# Fitting a minibinder to a B12-binding domain

How can one small protein complement the exposed edge of a β-strand, a patch of nonpolar side chains and charges of both signs? That is the problem posed by this site on the B12-binding domain of a bacterial methylmalonyl-CoA mutase.

Target sequence: MSGKRILMAKTGLDGHWRGPTIVARALRDAGFEVIMIGMARPEEVVQACVDEDVDLVGLNIGGHIDVAVRAVTALREERPELPVFCGGVVPPHAKRKLEALGVEVYPPGSQLPDIVGAARRLTGLG

Starting binder, 66 residues: PGIRVFFGVEGLSEEQQEARLREFFRTAGKDMARFILENFDKIFAQVKSKRFKELVKRLARERLAQ

A model of the two together, with the target as the first chain:
């Protein structure tokens, strides 16, 4: 349906791994092609985005914000207009930094329809 | 639409592939292991290596048993 491709990457360890699989299923059911990377360093995220020519990146942040910020920084260098959103526990200072890099932050408890709606909006589907 | 999974095993020896897959399931936990087994044919539709597919199944089942 959408024809859009989303990379879902986990950049840290957390106890909320259940959430990324639920989100991936919801995105697939909404018509997206979802590519999951279970453990990704910043360079692996960038390489996958280039290799797969993705339309959106979703980052799962497990309390290790430095990896996530480095991944987004690298994406801004390589694919500056590629939209990014993220989920997981993000402390306020990290949230401000990620938002300054153009990342939409979806904290724990965000509803699936809101996340899917964000994906549609960010990939140009409305 | 669909779901694919990158395991990061390209170019690794068989021993390194197993180690990488064990780390994958450790970080992804039981939910990912269950998801992979429940959707195996769809996720692995483009994977030809029987050995690799059986390794993934074995490690996913081991993770669920923990």
């Amino acid at each position: 349906m959408s024809g859009k491709r989303i990379l879902m990457a986990k950049t840290g360890l957390d106890g909320h791994w259940r959430g990324p699989t639920i989100v991936a299923r919801a995105l697939r059911d909404a018509g997206f092609e979802v590519i999951m990377i279970g453990m990704a360093r910043p360079e692996e995220v960038v390489q996958a985005c280039v290799d797969e020519d993705v339309d959106l990146v979703g980052l799962n942040i497990g309390g290790h914000i430095d990896v996530a910020v480095r991944a987004v920084t690298a994406l801004r260098e390589e694919r500056p207009e590629l939209p990014v959103f993220c989920g997981g526990v993000v402390p306020p200072h990290a949230k401000r930094k990620l938002e300054a890099l153009g990342v939409e932050v979806y904290p724990p408890g965000s509803q699936l329809p809101d996340i899917v709606g964000a994906a549609r909006r960010l990939t140009g589907l409305g | 639409p669909g779901i694919r999974v990158f395991f990061g095993v390209e170019g690794l020896s068989e021993e390194q592939q197993e180690a990488r897959l064990r780390e994958f399931f450790r970080t992804a936990g039981k939910d990912m292991a269950r998801f992979i087994l429940e959707n195996f044919d769809k996720i692995f539709a483009q994977v030809k290596s029987k050995r690799f597919k059986e390794l993934v199944k074995r490690l996913a089942r081991e993770r669920l048993a923990q």

All structures and outcomes here are computed, and none has been checked by experiment. Each step alters the reference, meaning the best design so far, and is compared with it.

## Step 1: R4W

Q: What happens when R4, on the binder's strand, becomes tryptophan?

A: R4W ranks worse. Arginine forms salt bridges with target E33 and E52, despite the nearby positive charge of target R5, while its backbone pairs with target V34 and M36. The variant cannot be placed reliably, plausibly because those salt bridges help position the strand.

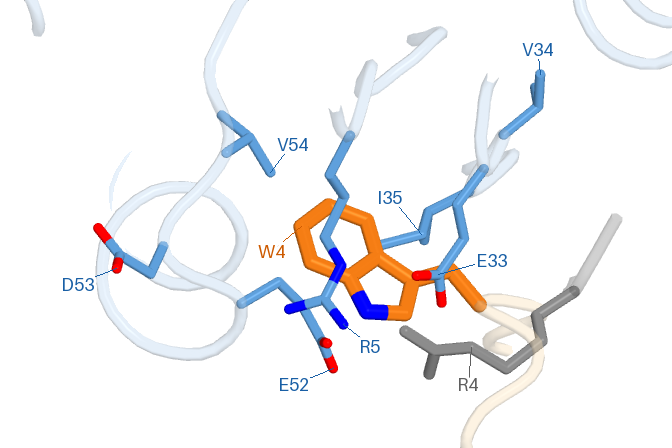
R4W overlaid on the reference pose, with the old side chain gray, the new one orange and target residues, including E33 and E52, blue. The close-ups each come from a single predicted structure, whose polar contacts are dashed; the discussion ignores those that don't recur across predictions.

## Step 2: M32N

Q: How does asparagine fare in place of M32, in the binder's second helix?

A: M32N is predicted to be deleterious. Methionine lies against target W17, and with asparagine the docking becomes uncertain. A short, polar amide is probably a poor partner for the broad indole ring.

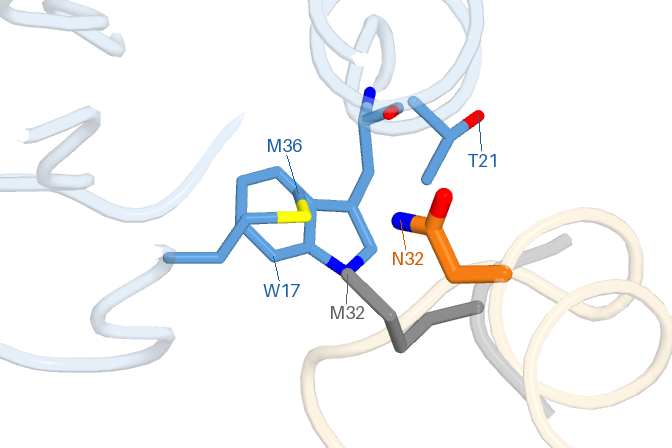
M32N overlaid on the reference pose, beside target W17, T21 and M36.

## Step 3: A28V

Q: What if A28, in the binder's first helix, grows into valine?

A: A28V ranks worse. Alanine also touches target W17, but the variant has no dependable pose, so the contacts cannot show why valine is disfavored in this background.

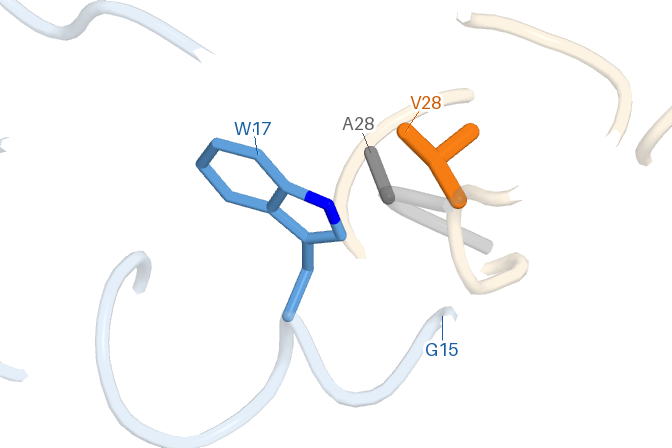
A28V beside target G15 and W17.

## Step 4: G29F

Q: What does phenylalanine do at G29, in a binder loop?

A: The modelled interaction gets weaker with G29F. Glycine has no lasting target contact, yet replacing it leaves the binder's placement in doubt. The loop may need glycine's flexibility or lack room for a ring.

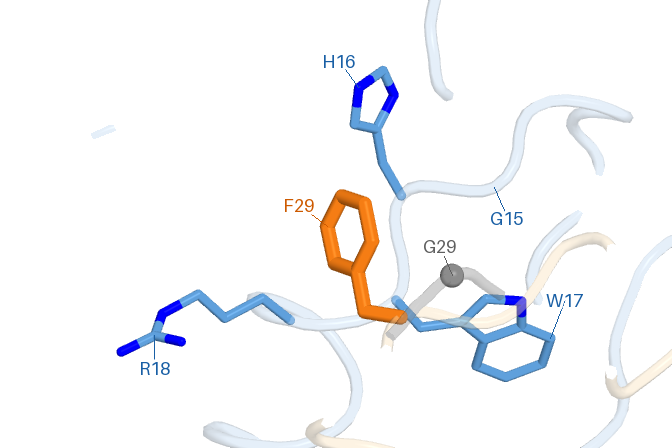
G29F near target G15, H16, W17 and R18.

## Step 5: I3L

Q: How does leucine compare with its isomer at I3 on the binder's strand?

A: I3L ranks worse. Isoleucine nestles against target A24, R28 and M36, whereas leucine yields no trustworthy arrangement. Branching next to the backbone favors strands, which may give isoleucine the advantage.

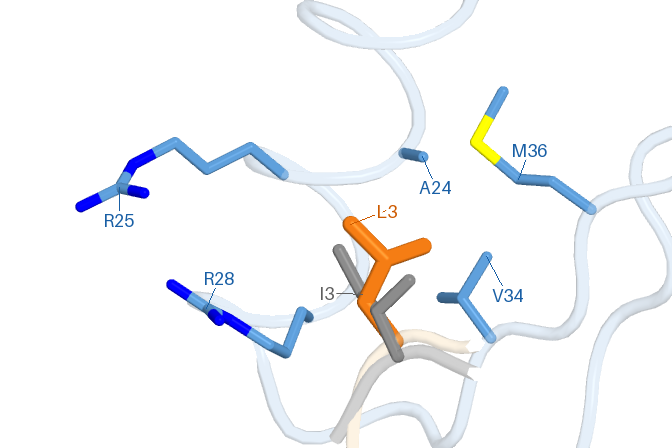
I3L among target A24, R28 and M36.

## Step 6: N39E

Q: What follows when N39, in the binder's second helix, becomes glutamate?

A: N39E ranks far better and becomes the reference. Asparagine only grazes target R25 and R28; glutamate rests against R25 and forms salt bridges with both. Added reach and negative charge appear to suit this pair of arginines.

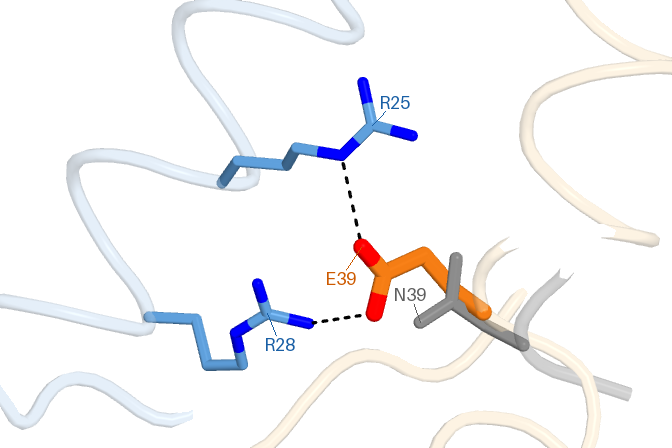
N39E with target R25 and R28.

## Step 7: P1W/G2F/E39D

Q: What comes of two aromatic residues at the binder's N-terminus, together with aspartate at position 39?

A: P1W/G2F/E39D ranks far worse. In the reference, binder P1 touches target G31, binder G2 makes backbone hydrogen bonds with target F32 and V34, and binder E39 bridges the arginines. The variant has no reliable placement. Crowding or the shorter acid could be responsible, but their effects cannot be separated.

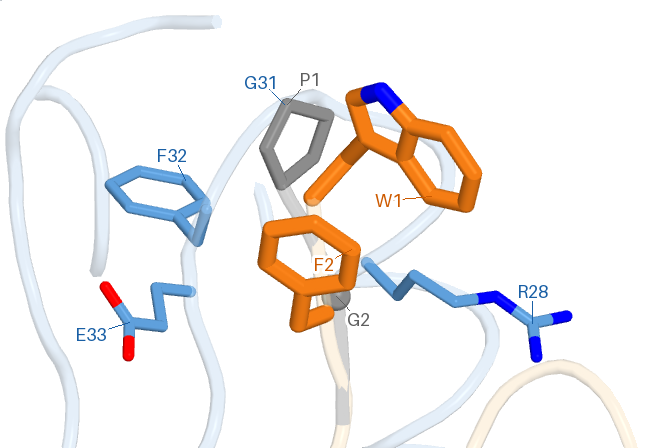
P1W/G2F near target R28, G31, F32 and E33.

## Step 8: R4Y

Q: How does tyrosine do in place of binder R4?

A: R4Y is predicted to be strongly deleterious. As with tryptophan, no convincing complex emerges. Tyrosine can form hydrogen bonds but cannot replace the salt bridges to target E33 and E52, again suggesting that charge matters here.

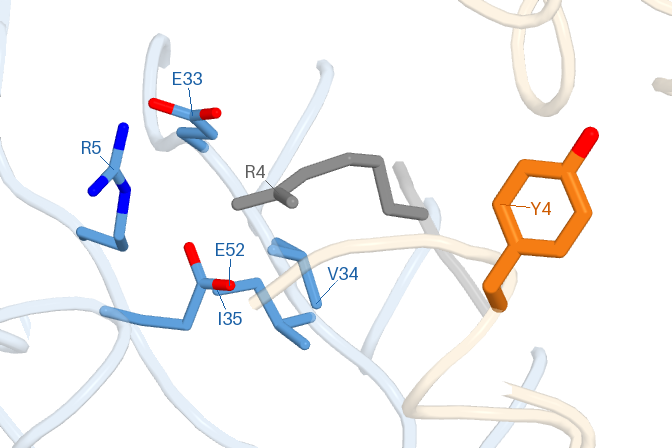
R4Y overlaid on the reference pose, near target R5, E33 and E52.

## Step 9: K42E

Q: What happens when K42, in the binder's second helix, reverses charge to become glutamate?

A: With K42E the modelled interaction gets stronger, and the reference now carries N39E/K42E. Lysine puts a positive charge near target R28, while glutamate settles against it in a salt bridge. Trading repulsion for attraction seems to outweigh a lost hydrogen bond from binder D31 to the backbone of target R18.

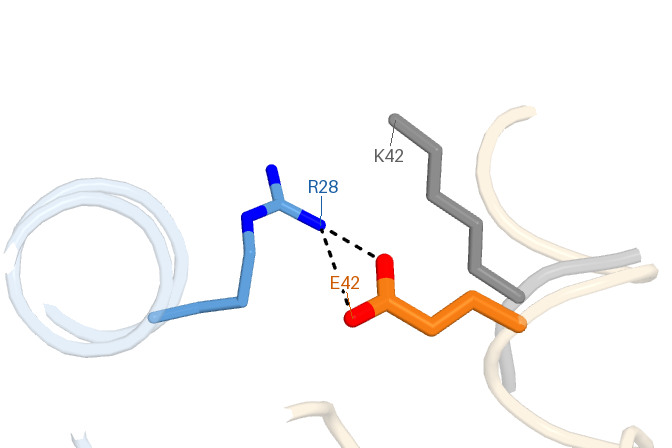
K42E beside target R28.

## Step 10: F35Q

Q: What is the effect of glutamine at F35, in the same binder helix?

A: F35Q ranks far worse. Phenylalanine lies across target T21, R25 and M36, and the glutamine variant cannot be docked with confidence. An amide probably covers the nonpolar parts of those side chains poorly.

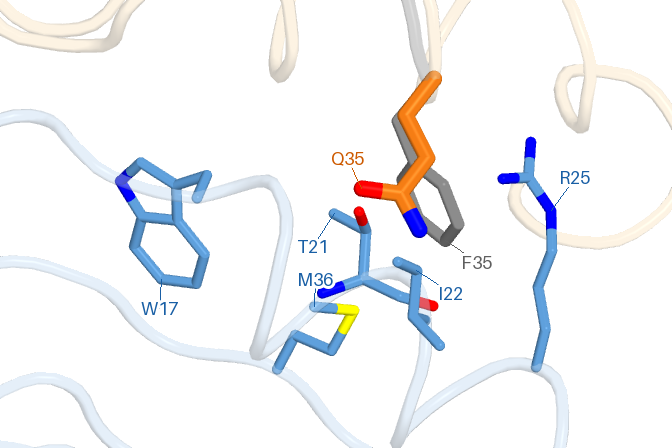
F35Q overlaid on the reference pose, with target T21, R25 and M36.

## Step 11: D31E/M32I/E39N

Q: What if binder D31 becomes glutamate, M32 becomes isoleucine and E39 returns to asparagine?

A: D31E/M32I/E39N ranks worse. Binder E31 hydrogen-bonds to the backbone of target W17 and R18, and binder I32 keeps the contact with W17. However, asparagine gives up both salt bridges at position 39, and binder E38 loses its bridge to target R25. Step 6 makes E39N a likely contributor, although the other substitutions may share the cost.

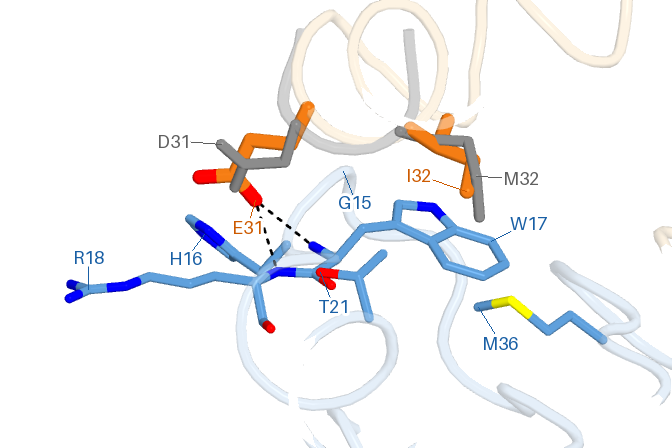
D31E/M32I near target W17, R18 and M36.

## Step 12: E39Y

Q: How does tyrosine compare with glutamate at binder position 39?

A: E39Y makes the modelled interaction much weaker. The ring leans on target R25 and R28, but both salt bridges disappear. Touching these arginines appears to be worth much less than pairing with their charges.

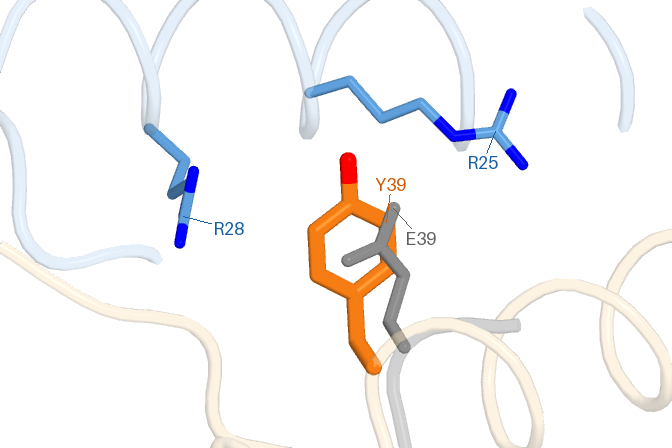
E39Y with target R25 and R28.

## Step 13: F35I

Q: What happens when binder F35 becomes isoleucine, another nonpolar residue?

A: F35I is predicted to be deleterious. Isoleucine still meets target T21, R25 and M36. Elsewhere, binder R20 gains a salt bridge with target E44, while binder E39 loses its packing against target R25. These mixed changes give no clear explanation, though a flat ring may cover the patch more fully.

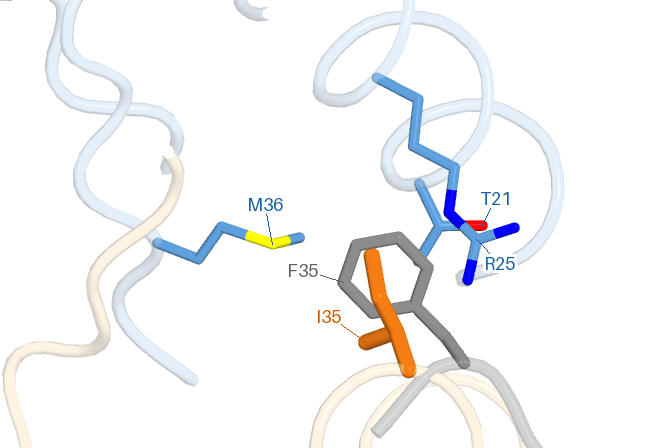
F35I against target T21, R25 and M36.

## Step 14: D31L

Q: What does leucine do at D31, early in the binder's second helix?

A: D31L ranks worse. Both side chains touch target W17 and R18, but leucine offers neither charge nor hydrogen bonding, which may matter beside an arginine. Binder F6 also trades contacts with target I35 and E52 for one with A48, so the cause may not be purely local.

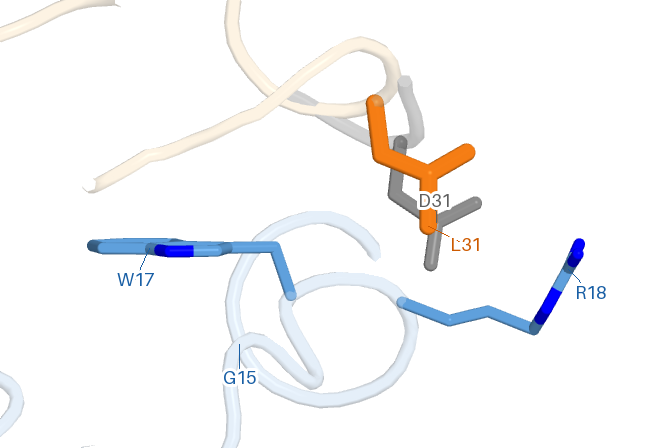
D31L beside target G15, W17 and R18.

## Step 15: E38Y

Q: What if tyrosine replaces E38 in the binder's second helix?

A: E38Y ranks far worse. Glutamate forms a salt bridge with target R25, which tyrosine merely brushes, and binder E39 stops packing against that arginine too. The lost charge pair is the likeliest cause.

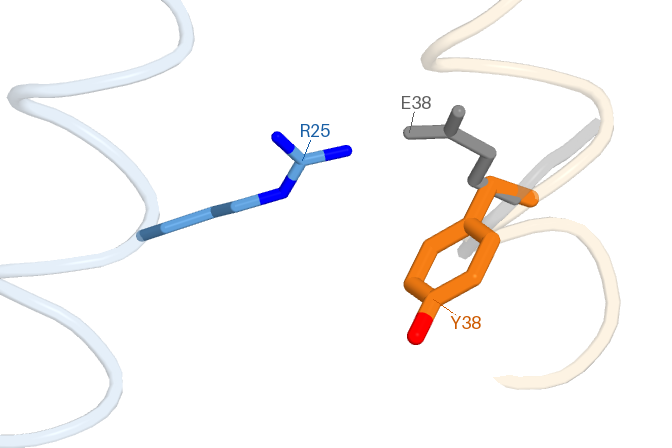
E38Y beside target R25.

## Step 16: P1V/G2Y/D31S

Q: How do valine, tyrosine and serine fare together at binder positions 1, 2 and 31?

A: P1V/G2Y/D31S is predicted to be strongly deleterious. Valine loses proline's contact with target G31. Tyrosine spreads over target R28, G31, F32 and E33 and keeps the backbone hydrogen bond to V34, but loses the one to F32. Serine hardly reaches target W17 and R18. Any of these losses could contribute.

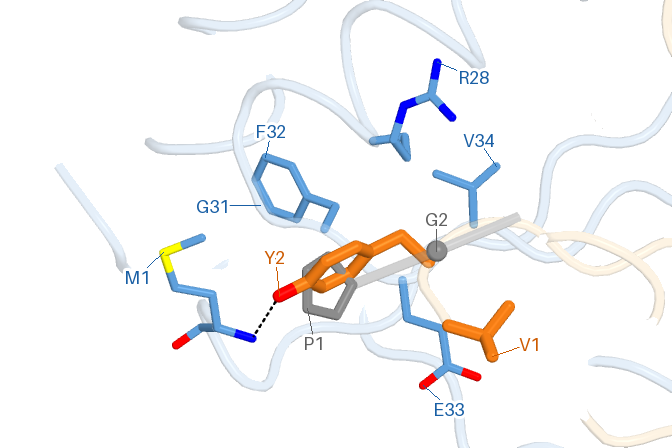
P1V/G2Y near target R28, G31, F32, E33 and V34.

## Step 17: F6R/T27L/A28V

Q: What results from arginine at binder strand position 6, with leucine and valine at positions 27 and 28 of the first helix?

A: F6R/T27L/A28V ranks better, and all three substitutions enter the reference. Arginine retains phenylalanine's contacts with target I35, I37 and E52 and its backbone bond to M36, while adding contact with A48 and salt bridges to D51 and E52. Leucine gives up threonine's contact with target M39 and only skims D14 and G15. Valine, like alanine, touches target W17.

The new salt bridges are a plausible explanation, but no variant isolates F6R. A28V alone ranks worse in step 3, so it may be a cost offset here or may behave differently in this background.

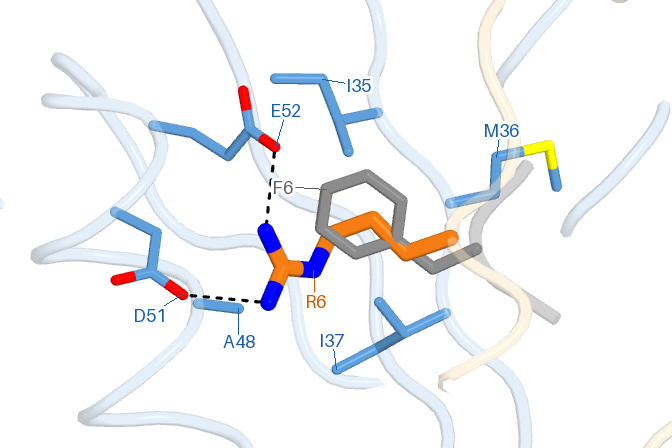
F6R with target I35, I37, A48, D51 and E52.

## What this target wants from a binder

The best design overall carries F6R/T27L/A28V/N39E/K42E. It ranks far better than the start, and its interface is confidently predicted.

Final sequence: PGIRVRFGVEGLSEEQQEARLREFFRLVGKDMARFILEEFDEIFAQVKSKRFKELVKRLARERLAQ

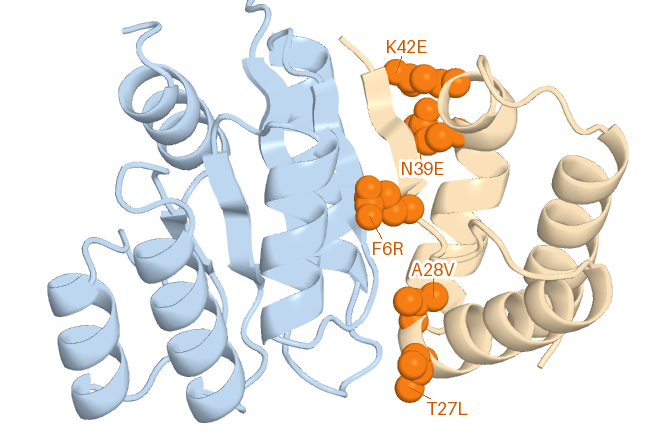
The final complex, with the target pale blue, the binder pale orange and side chains that differ from the start as orange spheres.

The predictions favor a binder strand that pairs with the backbone of target F32, V34 and M36. They favor isoleucine over leucine at binder position 3, and arginine over aromatics at position 4, facing target E33 and E52. Arginine at position 6, facing target D51 and E52, and retention of binder P1 and G2 are supported only by combined substitutions.

On the second helix, the predictions favor glutamates at binder positions 38, 39 and 42, opposite target R25 and R28, and aspartate at position 31, beside target R18. Among these charges, binder M32 and F35 supply nonpolar cover for target W17, T21 and M36.

The predictions disfavor neutral or positive replacements for those acids, polar amides at binder positions 32 and 35, loss of the ring at 35, and a bulky ring in place of the loop glycine at 29.